# Antibody side chains at the surface of a DUF820 protein

The target was a protein containing DUF820, a domain of unknown function, from Candidatus Moduliflexus flocculans; the sequence used may represent only one domain of it. The binding site comprised a helical stretch from P86 to A91, the loop from G92 to Q94, and neighboring segments around I34, P47, E63, I110 and V128.

Target sequence: MSPSKLHSYLQSALDAVFRQFPQFSVFANLTITIADADYIPDVCVYPKFAINFFEPDEIRMTELPQMVVEIVSPTQTIQEVLDKFPIYFQAGIQSCWLVVPQTKTVSVYIAPTQAQVVSMTGEVVDPVLNIRVPLDQIFA

The binder was an antibody Fv with a heavy chain (HC) and a light chain (LC), each numbered sequentially rather than by an antibody convention. Binder residues are marked HC or LC, and unmarked residues belong to the target.

Starting Fv: VH: QVQLVQSGAEVKKPGSSVKVSCKASGGDFIYAAIGWVRQAPGQGLEWMGVIYPVLKKIDYPQRFQGRVTITADESTATAYMELRSLRSDDTAVYYCARATEEGRSRGALKYWGQGTLVTVSS VL: DIQMTQSPSSLSASVGDRVTITCRASDMISYYLNWYQHKPGEAPKLLIYSASYLQTGVPSRFSGSGSGTDFTLTINNLQPEDFATYYCQQNYNLKYSFGGGTKVEIK

Computed backbone of the complex, before any changes:
């Protein structure tokens, strides 16, 4: 499953943005397991922990991230992406970002039915991660 | 405002079963985990299990595996806990609790029912 | 099942004291640790979630710290209404368990 040009560009931008915060460990395309099903959020953000390159590698994470980002691709609907958020939340993930390339919007969900939408010129505020990110750092 | 109202107190004989109900109002029933906790006289809080309606998953601690059944009815926004093969040491107050739906507090047990006293006596 | 061990099981303290309660998990639970206050005849009350965040309406004299396996609840300037039993509880990876409780009694 190959990402589109816009999806790939935004994933790279978001990875870079989150990696600027030293309190986080950031993963692109990490496989996480919830209730015996695998999910691959575009970005996973964990509280900082050490990476030990000498330990056996993990191909599926059972420890879940604090926050995930999903970027809508041309081959999926927004609803298909949003349908994952109740699963993520019930599993214990605390915030979910929906990124829509065509509208240059980011919606921060902290519950399945509760979002703050940021468009165009604002800042994305995540109260779970306690960060602020200018939209133009994402859509530059 | 989320509220949990439990069924009334019950007196049971050893060997029977009890089914306690927990009706939720406010909030969306399926998005939060519903757990069950009991406290016997003079004892601490004891975890009995949890249901995750969206994930369609139920988890019981090893101690209660095989004796407890937790279910939920979305149409009535009601969770149930059935404890079978009752013994006198099952005499306790039984609580339902709903996990919070707020970001960082997600999974914490913020909302509690009023408790249901179940007395098991011969 | 992840075992949660609280220390001490009970303690005696006076109004105005600083009280510290510890909680240890038998396995890594990251920050998925909550603290509750429980008084006889009442349902438990959530105090602290995600190890260190204060629930709305809880006085600022309560604080939590720790991550991984070792966690601490601190009550500063203990008040008469704080005499209760305190429980830690983890919710890591779709599983829940409670600590044994710490009874805080008036000295």
């Amino acid at each position: 499953m190959s990402p589109s040009k816009l999806h790939s560009y935004l994933q790279s931008a978001l990875d870079a943005v989150f990696r600027q915060f030293p309190q986080f460990s950031v993963f692109a395309n990490l496989t996480i397991t919830i209730a015996d099903a695998d999910y691959i959020p575009d970005v996973c953000v964990y509280p900082k922990f050490a990476i030990n390159f000498f330990e056996p590698d993990e191909i599926r994470m059972t420890e879940l991230p604090q926050m995930v980002v999903e970027i809508v691709s041309p081959t999926q609907t927004i609803q298909e992406v949003l349908d994952k958020f109740p699963i993520y939340f019930q599993a214990g993930i605390q915030s979910c970002w929906l990124v829509v390339p065509q509208t240059k919007t980011v919606s921060v969900y902290i519950a399945p039915t509760q979002a703050q939408v940021v468009s165009m010129t604002g800042e994305v505020v995540d109260p779970v991660l306690n960060i602020r990110v200018p939209l133009d750092q994402i859509f530059a | 405002q989320v509220q949990l109202v439990q069924s009334g107190a019950e007196v049971k004989k050893p060997g029977s079963s009890v089914k306690v109900s927990c009706k939720a109002s406010g909030g969306d029933f399926i998005y939060a985990a519903i757990g069950w906790v009991r406290q016997a006289p003079g004892q601490g809080l004891e975890w009995m299990g949890v249901i995750y309606p969206v994930l369609k998953k139920i988890d019981y601690p090893q101690r209660f595996q095989g004796r407890v059944t937790i279910t939920a009815d979305e149409s009535t926004a009601t969770a149930y806990m059935e404890l079978r093969s009752l013994r006198s040491d099952d005499t306790a107050v039984y609580y339902c609790a709903r996990a919070t739906e707020e970001g960082r507090s997600r999974g914490a047990l913020k909302y509690w029912g009023q408790g249901t006293l179940v007395t098991v006596s011969s | 099942d992840i075992q949660m061990t609280q220390s001490p099981s009970s303690l005696s303290a006076s109004v105005g004291d600083r009280v510290t309660i510890t909680c240890r998990a038998s396995d890594m639970i990251s920050y998925y640790l909550n603290w509750y206050q429980h008084k006889p005849g009442e349902a438990p009350k959530l105090l602290i979630y995600s190890a260190s965040y204060l629930q709305t309406g809880v006085p600022s004299r309560f604080s939590g710290s720790g991550s991984g396996t070792d966690f601490t609840l601190t009550i500063n300037n203990l008040q008469p209404e704080d005499f209760a039993t305190y429980y830690c509880q983890q919710n890591y990876n779709l599983k829940y368990s409670f600590g044994g409780g710490t009874k805080v009694e008036i000295k």

Every structure and every statement about binding came from computational prediction, and none was measured.

## The target helix and its surroundings

Design 1 introduced LC Y31A in CDR-L1, where the tyrosine had rested against P47 and Q66. Predicted affinity was essentially unchanged, and the substitution was not kept. Alanine made no consistent contact with the target, suggesting that the ring had contributed little.

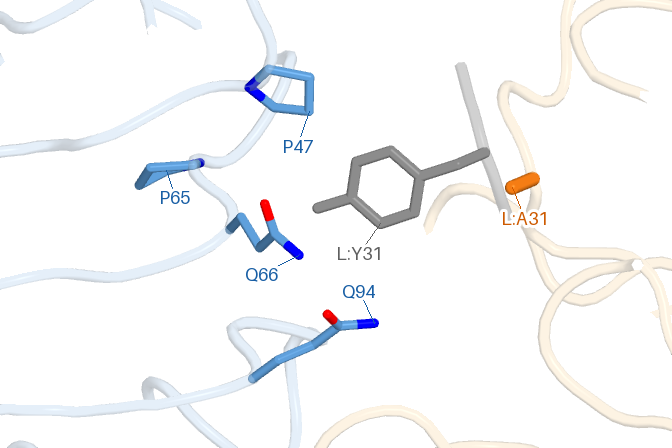
LC Y31A is shown near P47, P65, Q66 and Q94, with the old side chain gray, the new one orange and target residues blue. These views use one predicted model apiece and draw its polar contacts as dashes; a bond that most other predictions lack is treated as absent in the text.

In design 2, HC Y52E replaced a CDR-H2 tyrosine that lay against Q90. This was a far poorer predicted binder than the starting Fv. The complex could not be modelled reliably, so any explanation was tentative, but a flexible, charged glutamate probably could not replace a broad ring beside the glutamine.

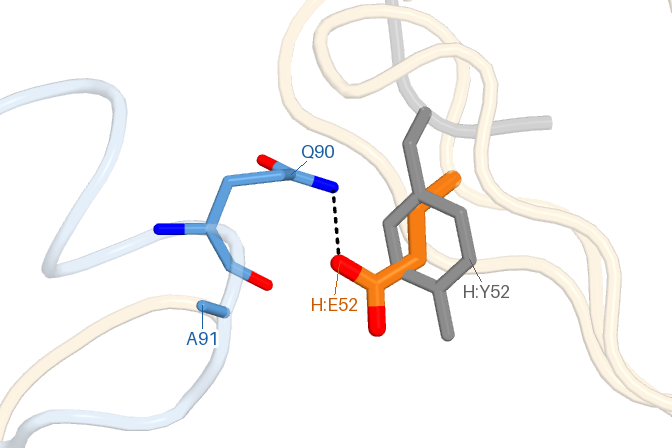
HC Y52E is shown with Q90 and A91.

Design 3 combined HC Y31D with LC Y92H. The HC tyrosine, in CDR-H1, had covered P86, P112 and T113 and formed a backbone hydrogen bond to Q90; the LC tyrosine, in CDR-L3, had leaned on E63. Together they were predicted to be neutral and were not retained. Aspartate kept the backbone bond but lost the packing, and HC I30 lost its own backbone bond to Q90. Histidine stayed against E63 and added a hydrogen bond to it, so opposing effects may have cancelled.

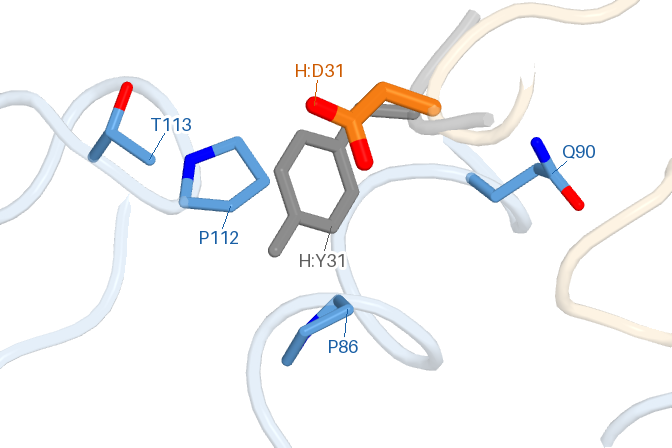
HC Y31D is shown with P86, Q90, P112 and T113.

HC V54N, in design 4, altered a CDR-H2 valine that nestled against P86, I87 and Q90, with its backbone hydrogen-bonded to Q90. The design ranked far lower than the starting Fv, and its placement on the target was uncertain. Asparagine is similar in size but polar, and likely suited the nonpolar proline and isoleucine poorly.

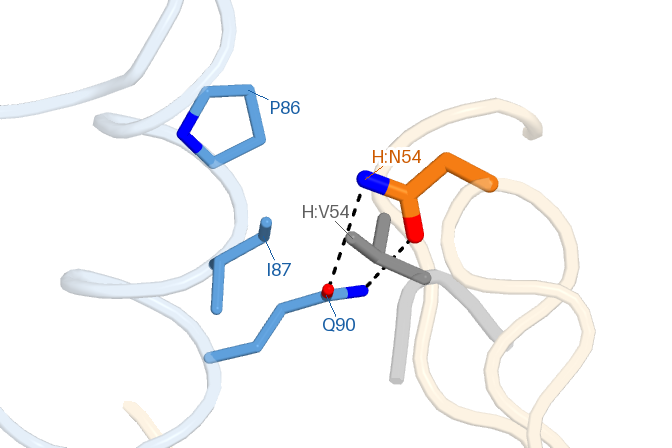
HC V54N is shown with P86, I87 and Q90.

## The light chain at E63 and G92

Design 5 carried LC Y92H alone, again replacing the tyrosine beside E63. Predicted affinity rose, making this the best design so far. Histidine preserved the packing and hydrogen-bonded to E63, plausibly because its shorter ring placed a donor within reach of the carboxylate. By inference, HC Y31D had offset this benefit in design 3.

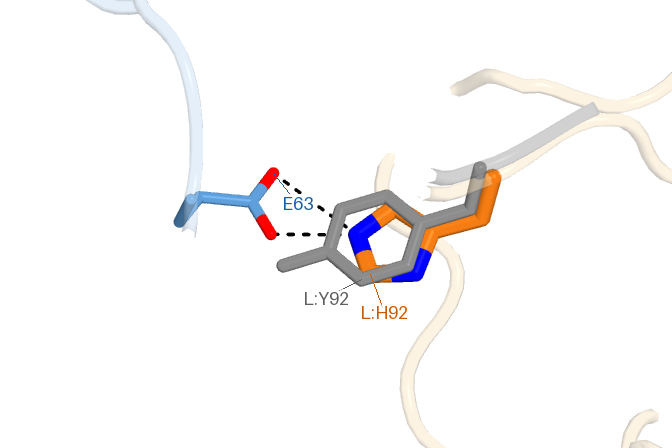
LC Y92H is shown with E63.

Design 6 added LC Y32R in CDR-L1, where the tyrosine had only grazed G92. The result was a predicted gain, and subsequent designs carried both LC Y92H and LC Y32R. Arginine lay against G92 and hydrogen-bonded to its backbone. Glycine leaves the main chain accessible, which probably suited a long side chain tipped with hydrogen-bond donors.

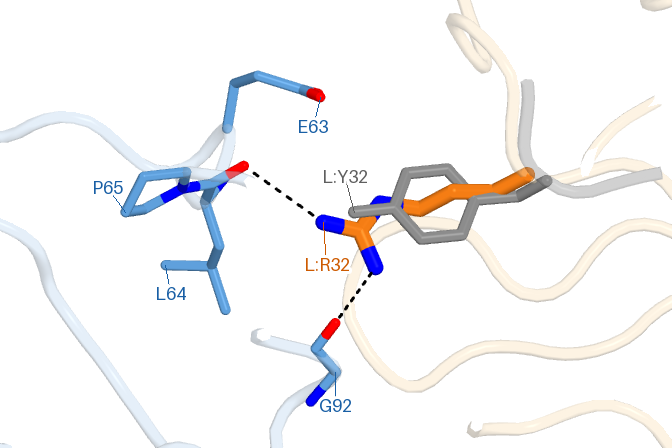
LC Y32R is shown with E63, L64, P65 and G92.

## CDR-H1 and CDR-H3 across the site

In design 7, HC Y31K replaced the tyrosine that now covered P86 and P112 while bonding to Q90 through its backbone. It was a poorer predicted binder than design 6. Like aspartate, lysine retained the backbone bond but gave up the proline contacts, and the bond from HC I30 to Q90 again disappeared. Since opposite charges caused similar damage to the contacts, the likely problem was removal of the aromatic ring, which stacks well on proline.

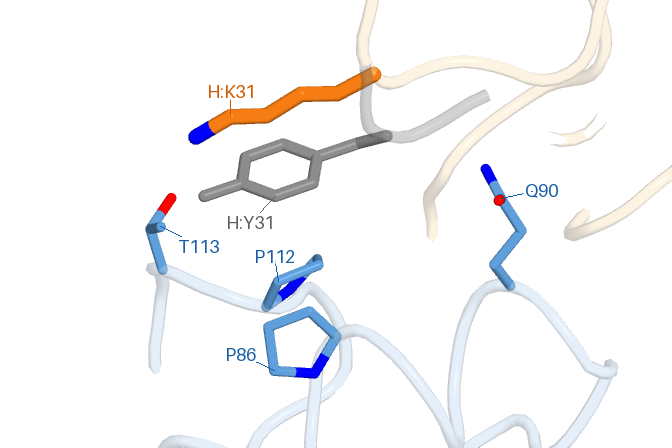
HC Y31K is shown with P86, Q90, P112 and T113.

Design 8 paired HC A33G in CDR-H1 with HC G103M in CDR-H3. The alanine had been in marginal contact with Q90, and the glycine had formed a main-chain hydrogen bond with the backbone of I110. The pair was predicted to be deleterious and was discarded. HC G33 remained marginal, while methionine contacted I110, P127 and V128 but lacked the main-chain bond. Elsewhere, HC K57 reached A35 and LC Y31 left Q66. The new packing may not have repaid the lost bond, although neither substitution was tested alone.

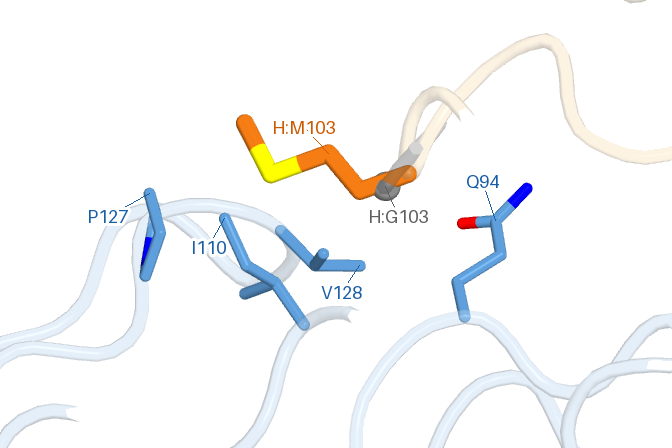
HC G103M is shown with Q94, I110, P127 and V128.

HC R104Y and LC Y31Q entered together in design 9. The CDR-H3 arginine had lain against V128, donated hydrogen bonds to the backbone of P127 and V128, and bonded to Q94 through its own backbone. The LC tyrosine had touched P47, Q66 and Q94. Predicted affinity fell sharply relative to design 6. HC Y104 rested on Q94 and V128 without any of those bonds, and LC Q31 found no lasting partner. HC Y31 gained contact with T113, but HC L55 lost I34 and LC H92 lost its bond to E63. The earlier tolerance of LC Y31A pointed toward the arginine as the costlier loss, without establishing it.

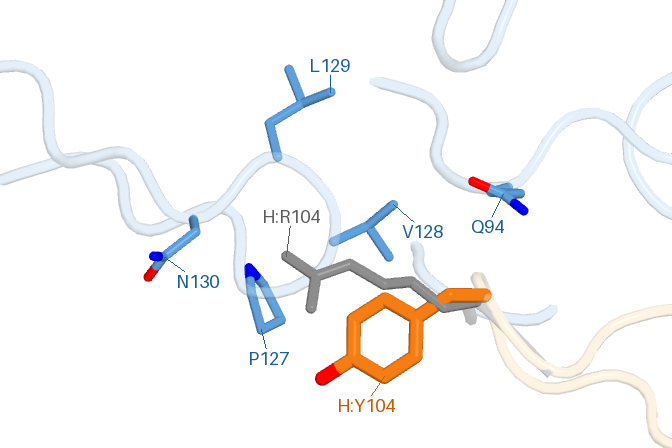
HC R104Y is shown with Q94, P127, V128, L129 and N130.

Design 10 changed the same arginine, with its bonds to Q94, P127 and V128, through HC R104P alone. A large predicted loss followed. Proline kept the backbone bond to Q94 and the contact with V128, and HC K57 reached A35, but the bonds to the P127 and V128 backbone were gone. Both replacements thus still touched V128, suggesting that arginine's value lay in donating hydrogen bonds to that loop.

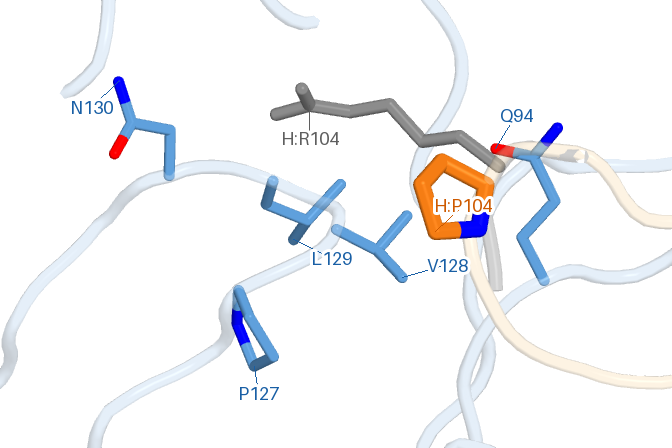
HC R104P is shown with Q94, P127, V128, L129 and N130.

## The Q90 region and the I110 strand

Design 11 returned to the tyrosine lying against Q90 with HC Y52N. It ranked far below design 6, and no dependable binding arrangement emerged. Because neutral asparagine fared as badly as glutamate, charge alone was an unlikely explanation. The ring may have been needed to cover Q90 or to support CDR-H2.

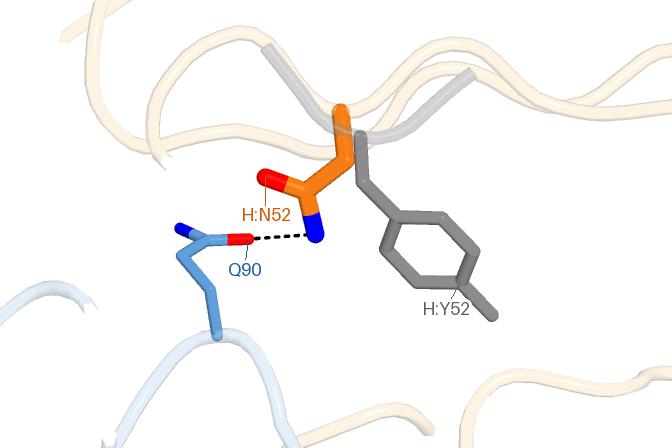
HC Y52N is shown with Q90.

In design 12, HC E102L replaced a CDR-H3 glutamate that only brushed I110 and Q114. The substitution was predicted to be deleterious. Leucine did settle against I110, and the contacts did not explain the decline.

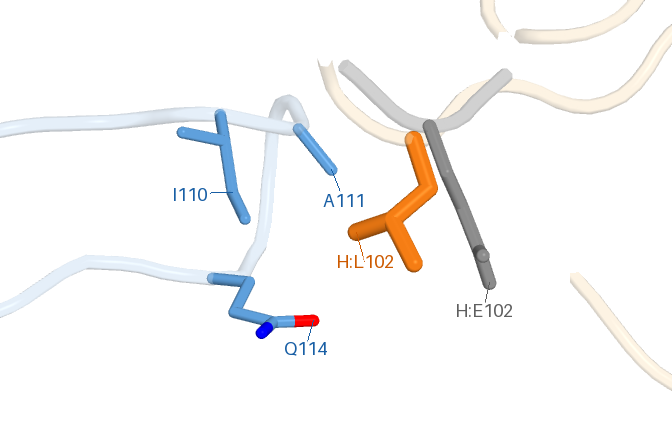
HC E102L is shown with I110, A111 and Q114.

Design 13 tested HC L55S in CDR-H2. The leucine had fitted among I34, I87, Q90 and A91, with a backbone hydrogen bond to Q90. Predicted affinity dropped steeply, and the position of the Fv could not be assigned with confidence. Small, polar serine presumably left this largely hydrophobic patch unfilled.

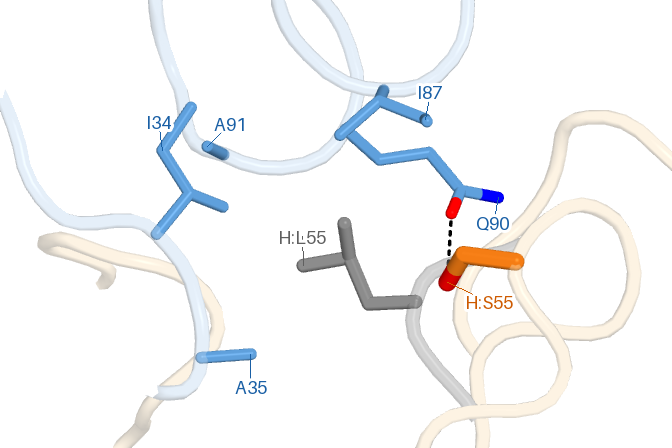
HC L55S is shown with I34, A35, I87, Q90 and A91.

Design 14 combined HC A32S, at a CDR-H1 alanine on the fringe of Q90, with LC L94F, at a CDR-L3 leucine resting on A91. It ranked about level with design 6, which remained the best design so far. Serine stayed peripheral and phenylalanine still contacted A91, so the larger side chain appeared to fit without gaining a new partner.

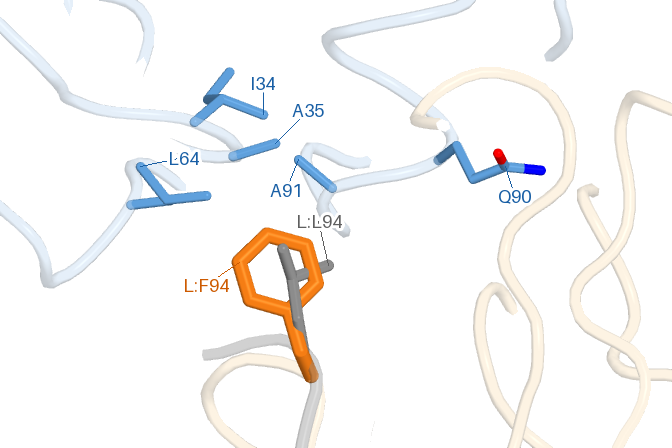
LC L94F is shown with I34, A35, L64, Q90 and A91.

Design 15 brought together HC A33P in CDR-H1 and HC P53Q in CDR-H2, where both original residues had scarcely reached Q90. It was a better predicted binder than design 6, and both substitutions were kept. HC P33 remained peripheral, whereas HC Q53 formed a backbone hydrogen bond to Q90. Replacing proline frees a backbone NH, which may have allowed that bond, and the new proline may have stiffened CDR-H1. Their separate contributions were unresolved.

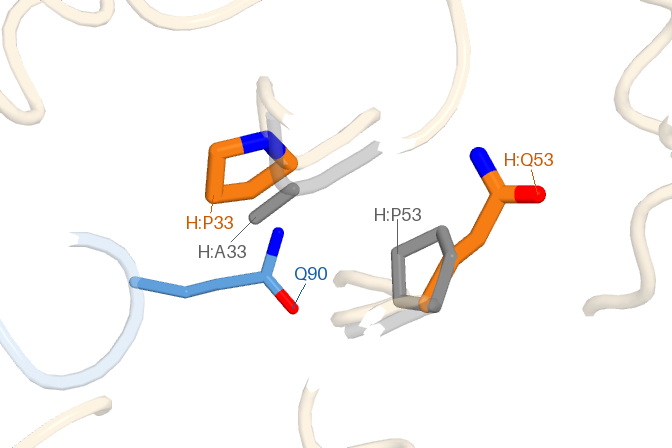
HC P53Q and HC A33P are shown with Q90.

## The complete interface

Design 15 was the best overall, carrying HC A33P, HC P53Q, LC Y32R and LC Y92H. It ranked far higher than the starting Fv, and its interface was predicted with confidence.

Final Fv: VH: QVQLVQSGAEVKKPGSSVKVSCKASGGDFIYAPIGWVRQAPGQGLEWMGVIYQVLKKIDYPQRFQGRVTITADESTATAYMELRSLRSDDTAVYYCARATEEGRSRGALKYWGQGTLVTVSS VL: DIQMTQSPSSLSASVGDRVTITCRASDMISYRLNWYQHKPGEAPKLLIYSASYLQTGVPSRFSGSGSGTDFTLTINNLQPEDFATYYCQQNHNLKYSFGGGTKVEIK

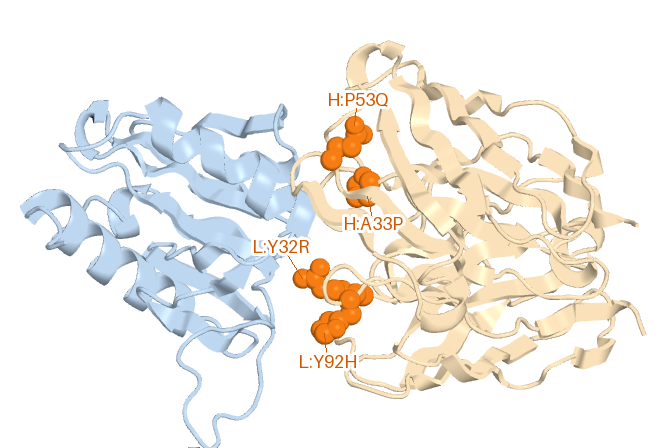
The final complex is shown with the target pale blue, the binder pale orange and side chains that differ from the start as orange spheres.

The predictions favored a binder that surrounded Q90 with backbone hydrogen bonds, from HC I30, HC Y31, HC Q53, HC V54 and HC L55. Around these they favored aromatic rings at HC 31, over P86 and P112, and at HC 52, against Q90, with aliphatic side chains at HC 54 and HC 55 against I87 and its neighbors.

Beyond the helix, the predictions favored hydrogen-bond donors: arginine at HC 104 for the P127 and V128 backbone, arginine at LC 32 for the G92 backbone, and histidine at LC 92 for E63. HC R106 also bonded to the backbone of I93 and I110, but was never varied. LC 31 tolerated alanine, and LC 94 appeared to accept phenylalanine.

The changes to avoid, according to the predictions, were polar or charged replacements at HC 31, 52, 54 and 55, removal of the HC 104 arginine, leucine at HC 102 and, less certainly, a bulky replacement for HC G103 that sacrificed its main-chain bond to I110.